A phenylalanine sits in a loop of the copper homeostasis protein CutF from Campylobacter sputorum, with acidic residues close by. This site is the target for a ranked series of nanobody variants.

Target sequence: MNIKNFMFAAICSAMLFGCSLSSQNVEKSAGQIYGSYTATLPCASCSGIEQNLTLKNDNTYVLQSNYLGEKDGKFTDKGTYSIENDIITTTNEFKEKNYYKIDGQNLRMLDSDKKLTTGPLEKFYIFKPYRK

Starting nanobody: QLQLVESGGGLVQAGGSLRLSCTASGSVYGRGWFRQGPGKEREFVASIRSDTGKTYYADSVKGRFTISRDNAKNTLYLQMNSLKSEDTAVYYCAAIHRSDSRDTETHWGKGTRVTVSS

Predicted starting complex, target first:
């Protein structure tokens, strides 16, 4: 199962009016976005979910999650990502998707409808660059 | 020791049902089901997130198949209803390691054969 190359075709072929412009912006955005980003998400049943999202220059990613205070609370997702209209879509080996909007040096995690979290919890969904 | 034990495959008439099971031991957890039909590449069927319980399905099985898991038994299930001849395949359990970054590979069971007769 190899889905690494679908991102290039999907980015260009899916956008009739903006494919060439999106390709140029994608190259610049992709070059500027490589690296690790962290956030601690709200958790109803634990003290938080520490996440580390690593975007690699080969269009692959790794997402590490740690449910704080949970004995068996560590999870790893990996797969490919694409960028369209400043939205990063990650797709893992099991076809599960997550969405992140590029916001300057930060990434803002979106819900499954690609909508931002607003209100008091908004700040917890902002992934900030992490340099170790 | 790492072990993945699949069961529940067999011969069934079109329109019938089967339930597949995959029990994992060691530090791996079942995450999804894939299948390989005659002369075809292995394809995704269904997955379930262990952290959220959210499920994902291939279009060809959506509405007919239901993935679930029993965390206490570390067992992944696939309920297959309204089976069609096109569902004939070897079904593979896919599991991931809970460990740190070194062992991120997907682990595959030996597979269980499902044959749907028309």
């Amino acid at each position: 199962m190899n889905i690494k190359n679908f991102m290039f075709a999907a980015i260009c072929s899916a956008m009739l009016f903006g494919c060439s412009l999106s390709s140029q912006n994608v190259e610049k955005s992709a070059g500027q976005i490589y690296g690790s980003y962290t956030a601690t998400l709200p958790c109803a049943s634990c003290s938080g979910i520490e996440q580390n999202l690593t975007l690699k220059n080969d269009n692959t990613y790794v997402l590490q999650s740690n449910y704080l205070g949970e004995k068996d609370g560590k999870f790893t997702d990996k797969g490919t990502y694409s960028i369209e209209n400043d939205i990063i879509t990650t797709t893992n080996e099991f076809k599960e998707k997550n969405y992140y909007k590029i916001d300057g040096q930060n990434l803002r995690m979106l819900d499954s409808d690609k909508k931002l979290t607003t209100g008091p919890l908004e700040k917890f969904y902002i992934f900030k660059p992490y340099r170790k | 020791q790492l072990q993945l034990v699949e069961s529940g495959g067999g011969l069934v008439q079109a329109g019938g049902s089967l339930r597949l099971s995959c029990t994992a031991s060691g530090s791996v957890y079942g995450r999804g089901w894939f299948r390989q039909g005659p002369g075809k590449e292995r394809e995704f069927v269904a997955s379930i997130r262990s952290d959220t319980g959210k499920t994902y399905y291939a279009d060809s099985v959506k509405g007919r198949f239901t993935i679930s898991r029993d965390n206490a038994k570390n067992t992944l299930y696939l309920q297959m209803n309204s089976l069609k001849s096109e569902d004939t395949a070897v079904y593979y359990c896919a599991a991931i390691h809970r460990s740190d970054s070194r062992d991120t590979e997907t682990h595959w069971g030996k597979g269980t054969r499902v044959t749907v007769s028309s």

All structures and outcomes here are computed, and none is measured. Numbering runs sequentially along each chain, not by an antibody scheme. Target residues are marked as CutF's, and the rest are the binder's. Each mutant is built on the template, the best design so far.

## Mutant 1

Arg31 forms salt bridges with CutF Asp77 and Glu96 and rests against CutF Phe94; Tyr29 has no stable contact. Does leucine in place of both compromise binding?

Prediction: Yes, binding is compromised. No reliable pose emerges. Losing salt bridges without compensation may be responsible, though the substitutions are not separated.

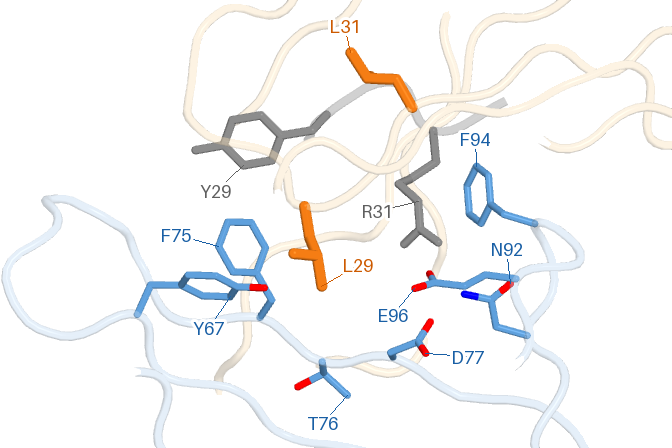
Leucines in place of Tyr29 and Arg31 near CutF Asp77, Phe94 and Glu96, with old side chains gray, new ones orange and target residues blue. Here and below, any dashes link polar atoms that lie close in one sampled model; some don't hold up in repeat predictions, and the text doesn't count them.

## Mutant 2

Arg49 pairs with CutF Asp77 and Glu96, and Thr106 hydrogen-bonds to CutF Glu93. Could asparagine in place of Arg49, with valine in place of Thr106, cost the binder some grip?

Prediction: Yes, the grip loosens. The pose is uncertain, but the missing charge and hydroxyl both plausibly suit these acidic partners.

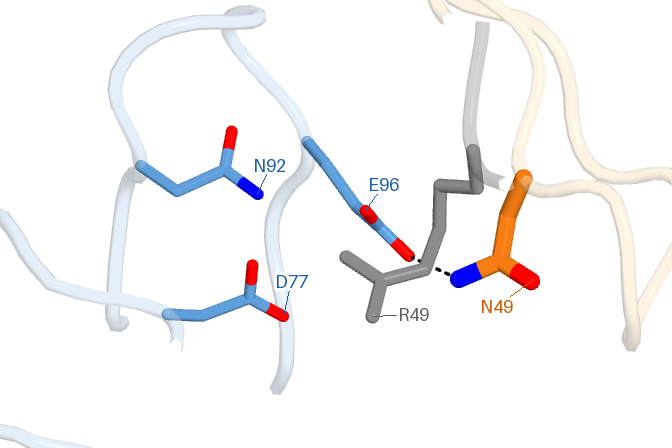
Asparagine in place of Arg49, near CutF Asp77 and Glu96.

## Mutant 3

Arg102 has no lasting contact. In which direction does tyrosine in its place push binding?

Prediction: Sharply upward, and this becomes the template. Tyr102 lies against CutF Gln64, Asn66 and Lys74, and its backbone bonds to CutF Thr76. Ser99 gains a backbone pairing with CutF Lys74. The ring probably settles the binder's loop along this strand, outweighing contacts lost elsewhere.

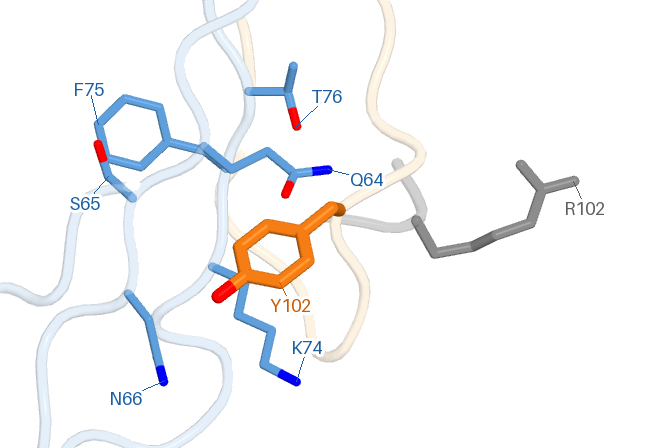
Tyrosine in place of Arg102, near CutF Gln64, Asn66 and Lys74.

## Mutant 4

Asp100 bonds through its backbone to CutF Asp72, despite their like charges, and Ser101 grazes CutF Lys74. Does lysine in place of Asp100, with tryptophan in place of Ser101, compromise binding?

Prediction: Yes, it does. Lys100 loses touch with the target. Trp101 lies on the patch Tyr102 uses and takes over its backbone bond to CutF Thr76, suggesting that the rings compete.

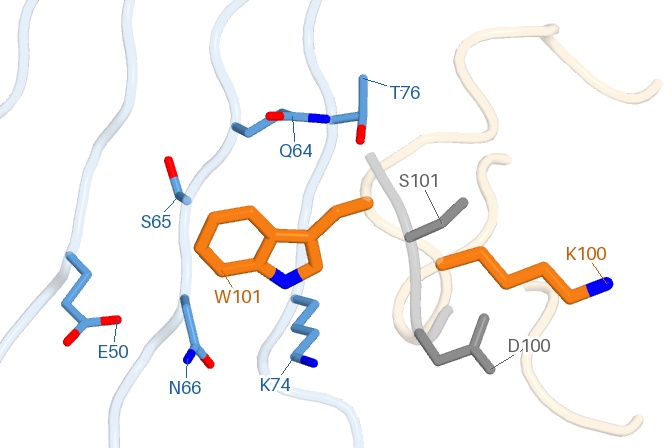
Lysine and tryptophan in place of Asp100 and Ser101, near CutF Gln64 and Lys74.

## Mutant 5

Ser99 pairs backbone to backbone with CutF Gly73 and Lys74. Could tyrosine in its place cost some grip?

Prediction: Yes, the grip loosens greatly. The binder finds no convincing placement, perhaps because a ring cannot fit where the backbones meet.

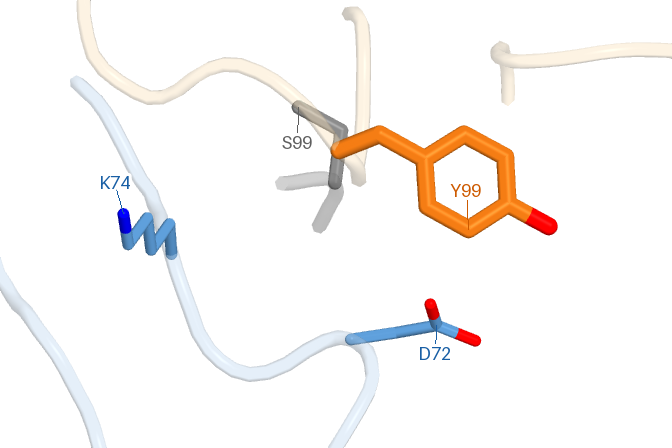
Tyrosine in place of Ser99, near CutF Asp72 and Lys74.

## Mutant 6

Gly32 just brushes CutF Phe94. In which direction does lysine in its place push binding?

Prediction: Steeply downward, with no dependable pose. Glycine probably leaves room for the target's ring that a long, charged side chain would take away.

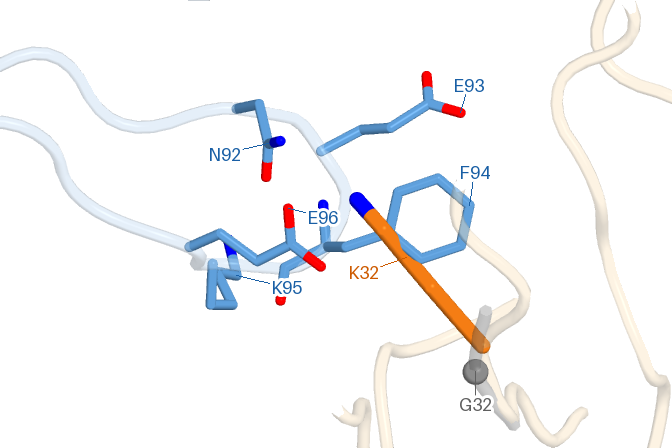
Lysine in place of Gly32, laid onto the template's pose near CutF Phe94.

## Mutant 7

Tyr56 leans on CutF Lys95 and Glu96. Does arginine in its place compromise binding?

Prediction: Yes, binding suffers. Arg56 touches both residues and adds a hydrogen bond to the backbone of CutF Lys95. The contacts do not readily explain the decline, though a rigid ring may pack better here.

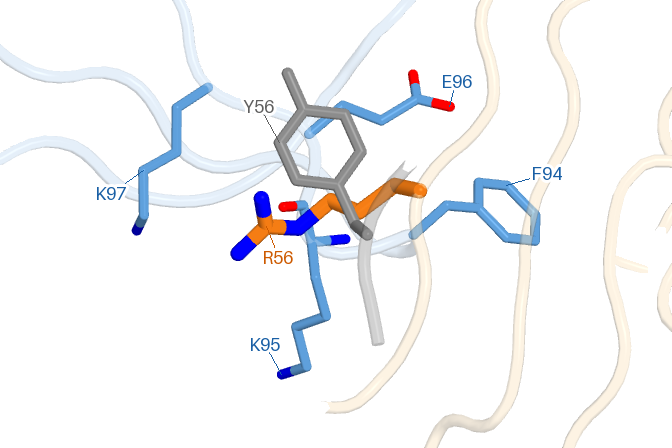
Arginine in place of Tyr56, near CutF Lys95 and Glu96.

## Mutant 8

Tyr56 covers CutF Lys95 and Glu96, while Tyr102 covers CutF Gln64, Asn66 and Lys74. Could proline in place of Tyr56, with leucine in place of Tyr102, cost some grip?

Prediction: Yes, a great deal. Pro56 only skims the target, Leu102 disengages, and the pose shifts, breaking Ser99's pairing with CutF Lys74. Removing two aromatic supports together is the likely cause.

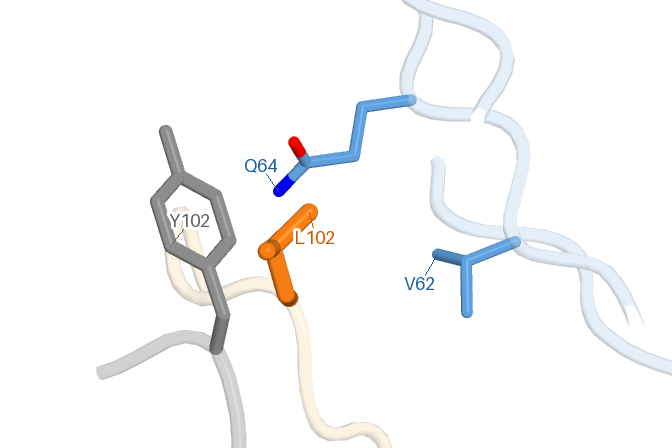
Leucine in place of Tyr102, near CutF Val62 and Gln64.

## Mutant 9

Gly30 has no stable contact, and His97 lightly touches CutF Lys74 and Phe75. In which direction does isoleucine in place of Gly30, with alanine in place of His97, push binding?

Prediction: Upward, and both join the template. The contacts are essentially unchanged and leave the gain unexplained.

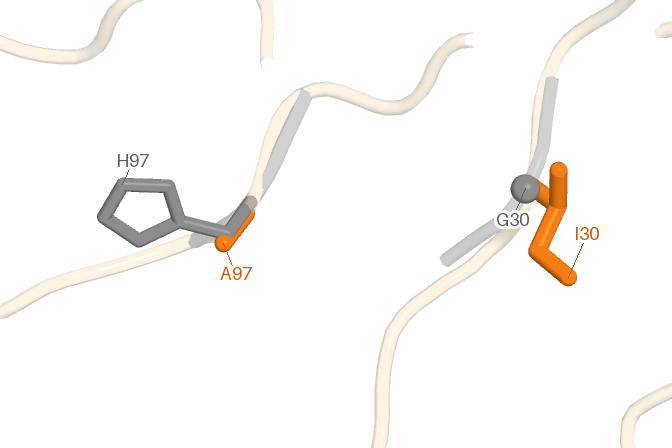
Isoleucine and alanine in place of Gly30 and His97, with no target residue close enough to draw.

## Mutant 10

Arg31 bridges to CutF Asp77 and Glu96 and touches CutF Phe94; Ile96 rests on CutF Phe75 and Phe94. Does tryptophan in place of Arg31, with arginine in place of Ile96, compromise binding?

Prediction: It doesn't; it strengthens it, and both enter the template. Trp31 only grazes CutF Phe94. Arg96 packs against that ring and bonds to the backbone of CutF Thr76, despite the nearby positive charge of CutF Lys78. Tyr29 now reaches CutF Phe75, Asp77 and Glu96. This rearrangement may repay the lost salt bridges, but neither substitution can be credited alone.

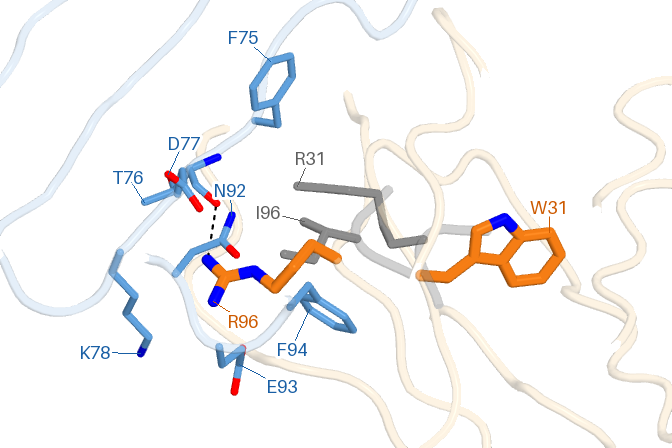
Tryptophan and arginine in place of Arg31 and Ile96, near CutF Thr76 and Phe94.

## Mutant 11

Ser99 still pairs with CutF Gly73 and Lys74. Could glutamate in its place cost some grip?

Prediction: Yes, the grip loosens. Glu99 keeps only the bond to CutF Lys74. Extra bulk, or negative charge near CutF Asp72, may disturb the pairing.

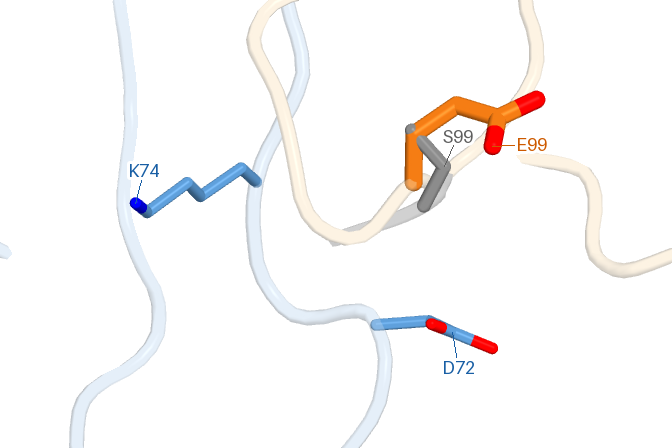
Glutamate in place of Ser99, near CutF Asp72 and Lys74.

## Mutant 12

In this template Ile30 contacts CutF Phe94 and Glu96, and Ser99 has both its backbone bonds. In which direction does leucine in place of Ile30, with threonine in place of Ser99, push binding?

Prediction: Downward. Leu30 retains only CutF Phe94, Thr99 loses CutF Gly73, and Tyr29 loses its bond to CutF Glu96. Even conservative changes in shape seem to upset the fit.

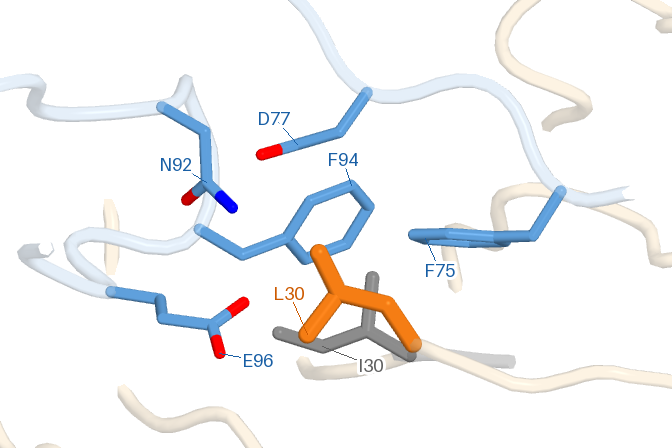
Leucine in place of Ile30, near CutF Phe94 and Glu96.

## Mutant 13

Lys54 has no lasting contact, and Asp100's backbone bonds to CutF Asp72. Does arginine in place of Lys54, with serine in place of Asp100, compromise binding?

Prediction: No, binding is about the same, and the template stays. Arg54 remains unengaged and Ser100 keeps the bond, suggesting that the like charges cost little.

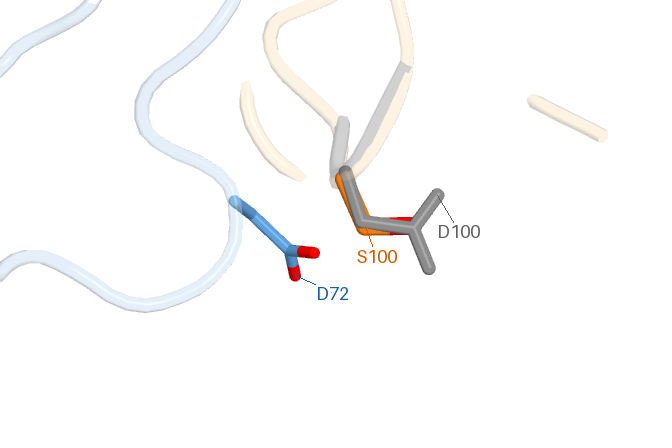
Serine in place of Asp100, near CutF Asp72.

## Mutant 14

Ser99 pairs with the target's backbone, and Tyr102 rests on CutF Gln64 and Lys74. Could tryptophan in place of Ser99, with serine in place of Tyr102, cost some grip?

Prediction: Yes, the grip weakens. Trp99 trades the pairing for contact with CutF Asp72, and Ser102 holds nothing steadily. Either loss could contribute.

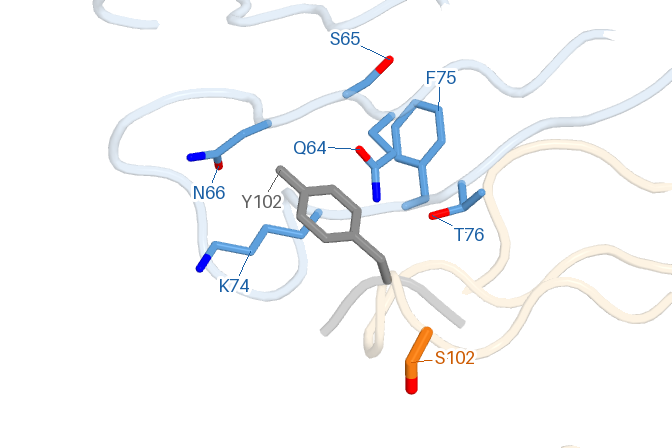
Serine in place of Tyr102, near CutF Gln64 and Lys74.

## Mutant 15

Tyr29 lies against CutF Phe75 and Asp77 and bonds to CutF Glu96; Tyr102 covers CutF Gln64 and Lys74. In which direction does arginine in place of Tyr29, with glutamate in place of Tyr102, push binding?

Prediction: Far downward. Arg29 forms salt bridges with CutF Asp77 and Glu96, and Glu102 hydrogen-bonds to CutF Gln64. These polar contacts apparently cannot replace the two rings.

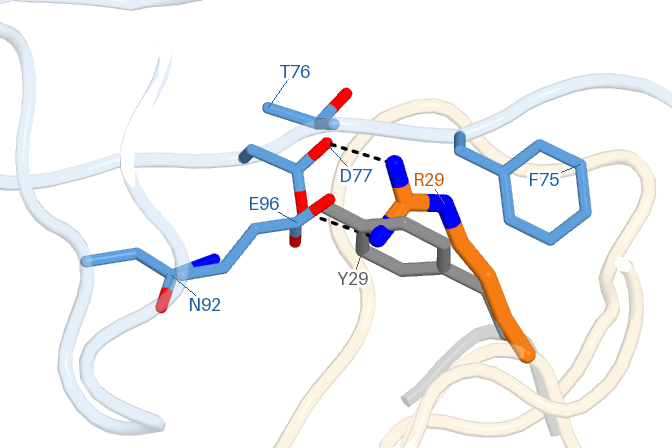
Arginine in place of Tyr29, near CutF Asp77 and Glu96.

## Mutant 16

Asp51 hydrogen-bonds to CutF Tyr67, and Ser99 to CutF Gly73 and Lys74. Does tryptophan in place of Asp51, with asparagine in place of Ser99, compromise binding?

Prediction: Yes, severely. Trp51 touches CutF Tyr67 without bonding, Asn99 loses CutF Gly73, and Tyr29 and Asp100 also lose hydrogen bonds. These losses probably add up.

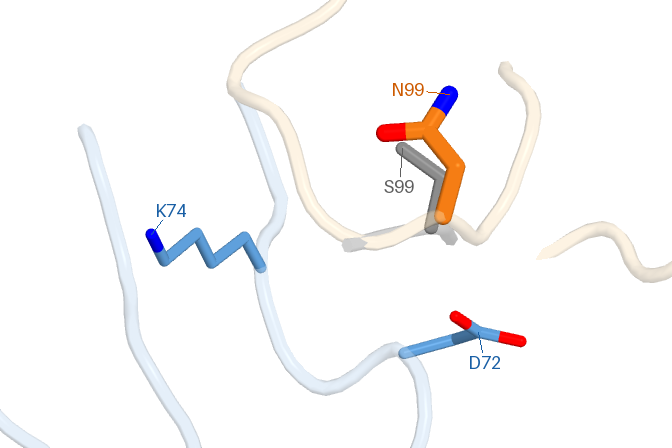
Asparagine in place of Ser99, near CutF Asp72 and Lys74.

## What CutF wants from a binder

Mutant 10 ranks best, with predicted binding far better than the start's. It carries Ile30, Trp31, Arg96, Ala97 and Tyr102.

Final sequence: QLQLVESGGGLVQAGGSLRLSCTASGSVYIWGWFRQGPGKEREFVASIRSDTGKTYYADSVKGRFTISRDNAKNTLYLQMNSLKSEDTAVYYCAARARSDSYDTETHWGKGTRVTVSS

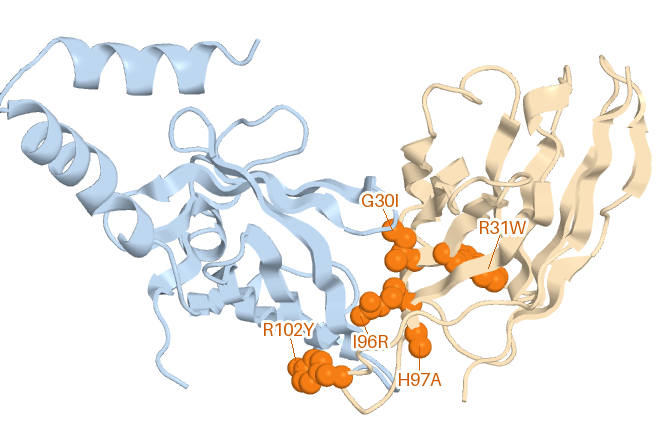
The final complex, with CutF pale blue, the binder pale orange and side chains that differ from the start as orange spheres.

The predictions favor enclosing CutF Phe94 in a largely nonpolar pocket that includes Ile30, Phe34, Phe44 and Ala94, with Gly32 leaving room. They favor tyrosines at binder positions 56, 102 and probably 29, with Tyr102 the clearest single gain. They also favor a small serine at 99, paired with the backbone of CutF Gly73 and Lys74: every mutant replacing it ranks lower.

Polar partners at binder positions 49, 51, 96 and 106 appear useful, although that evidence comes from paired substitutions. The predictions argue against adding bulk at 32 or 99, crowding Tyr102 with a second ring, and trading the interface tyrosines for charged side chains.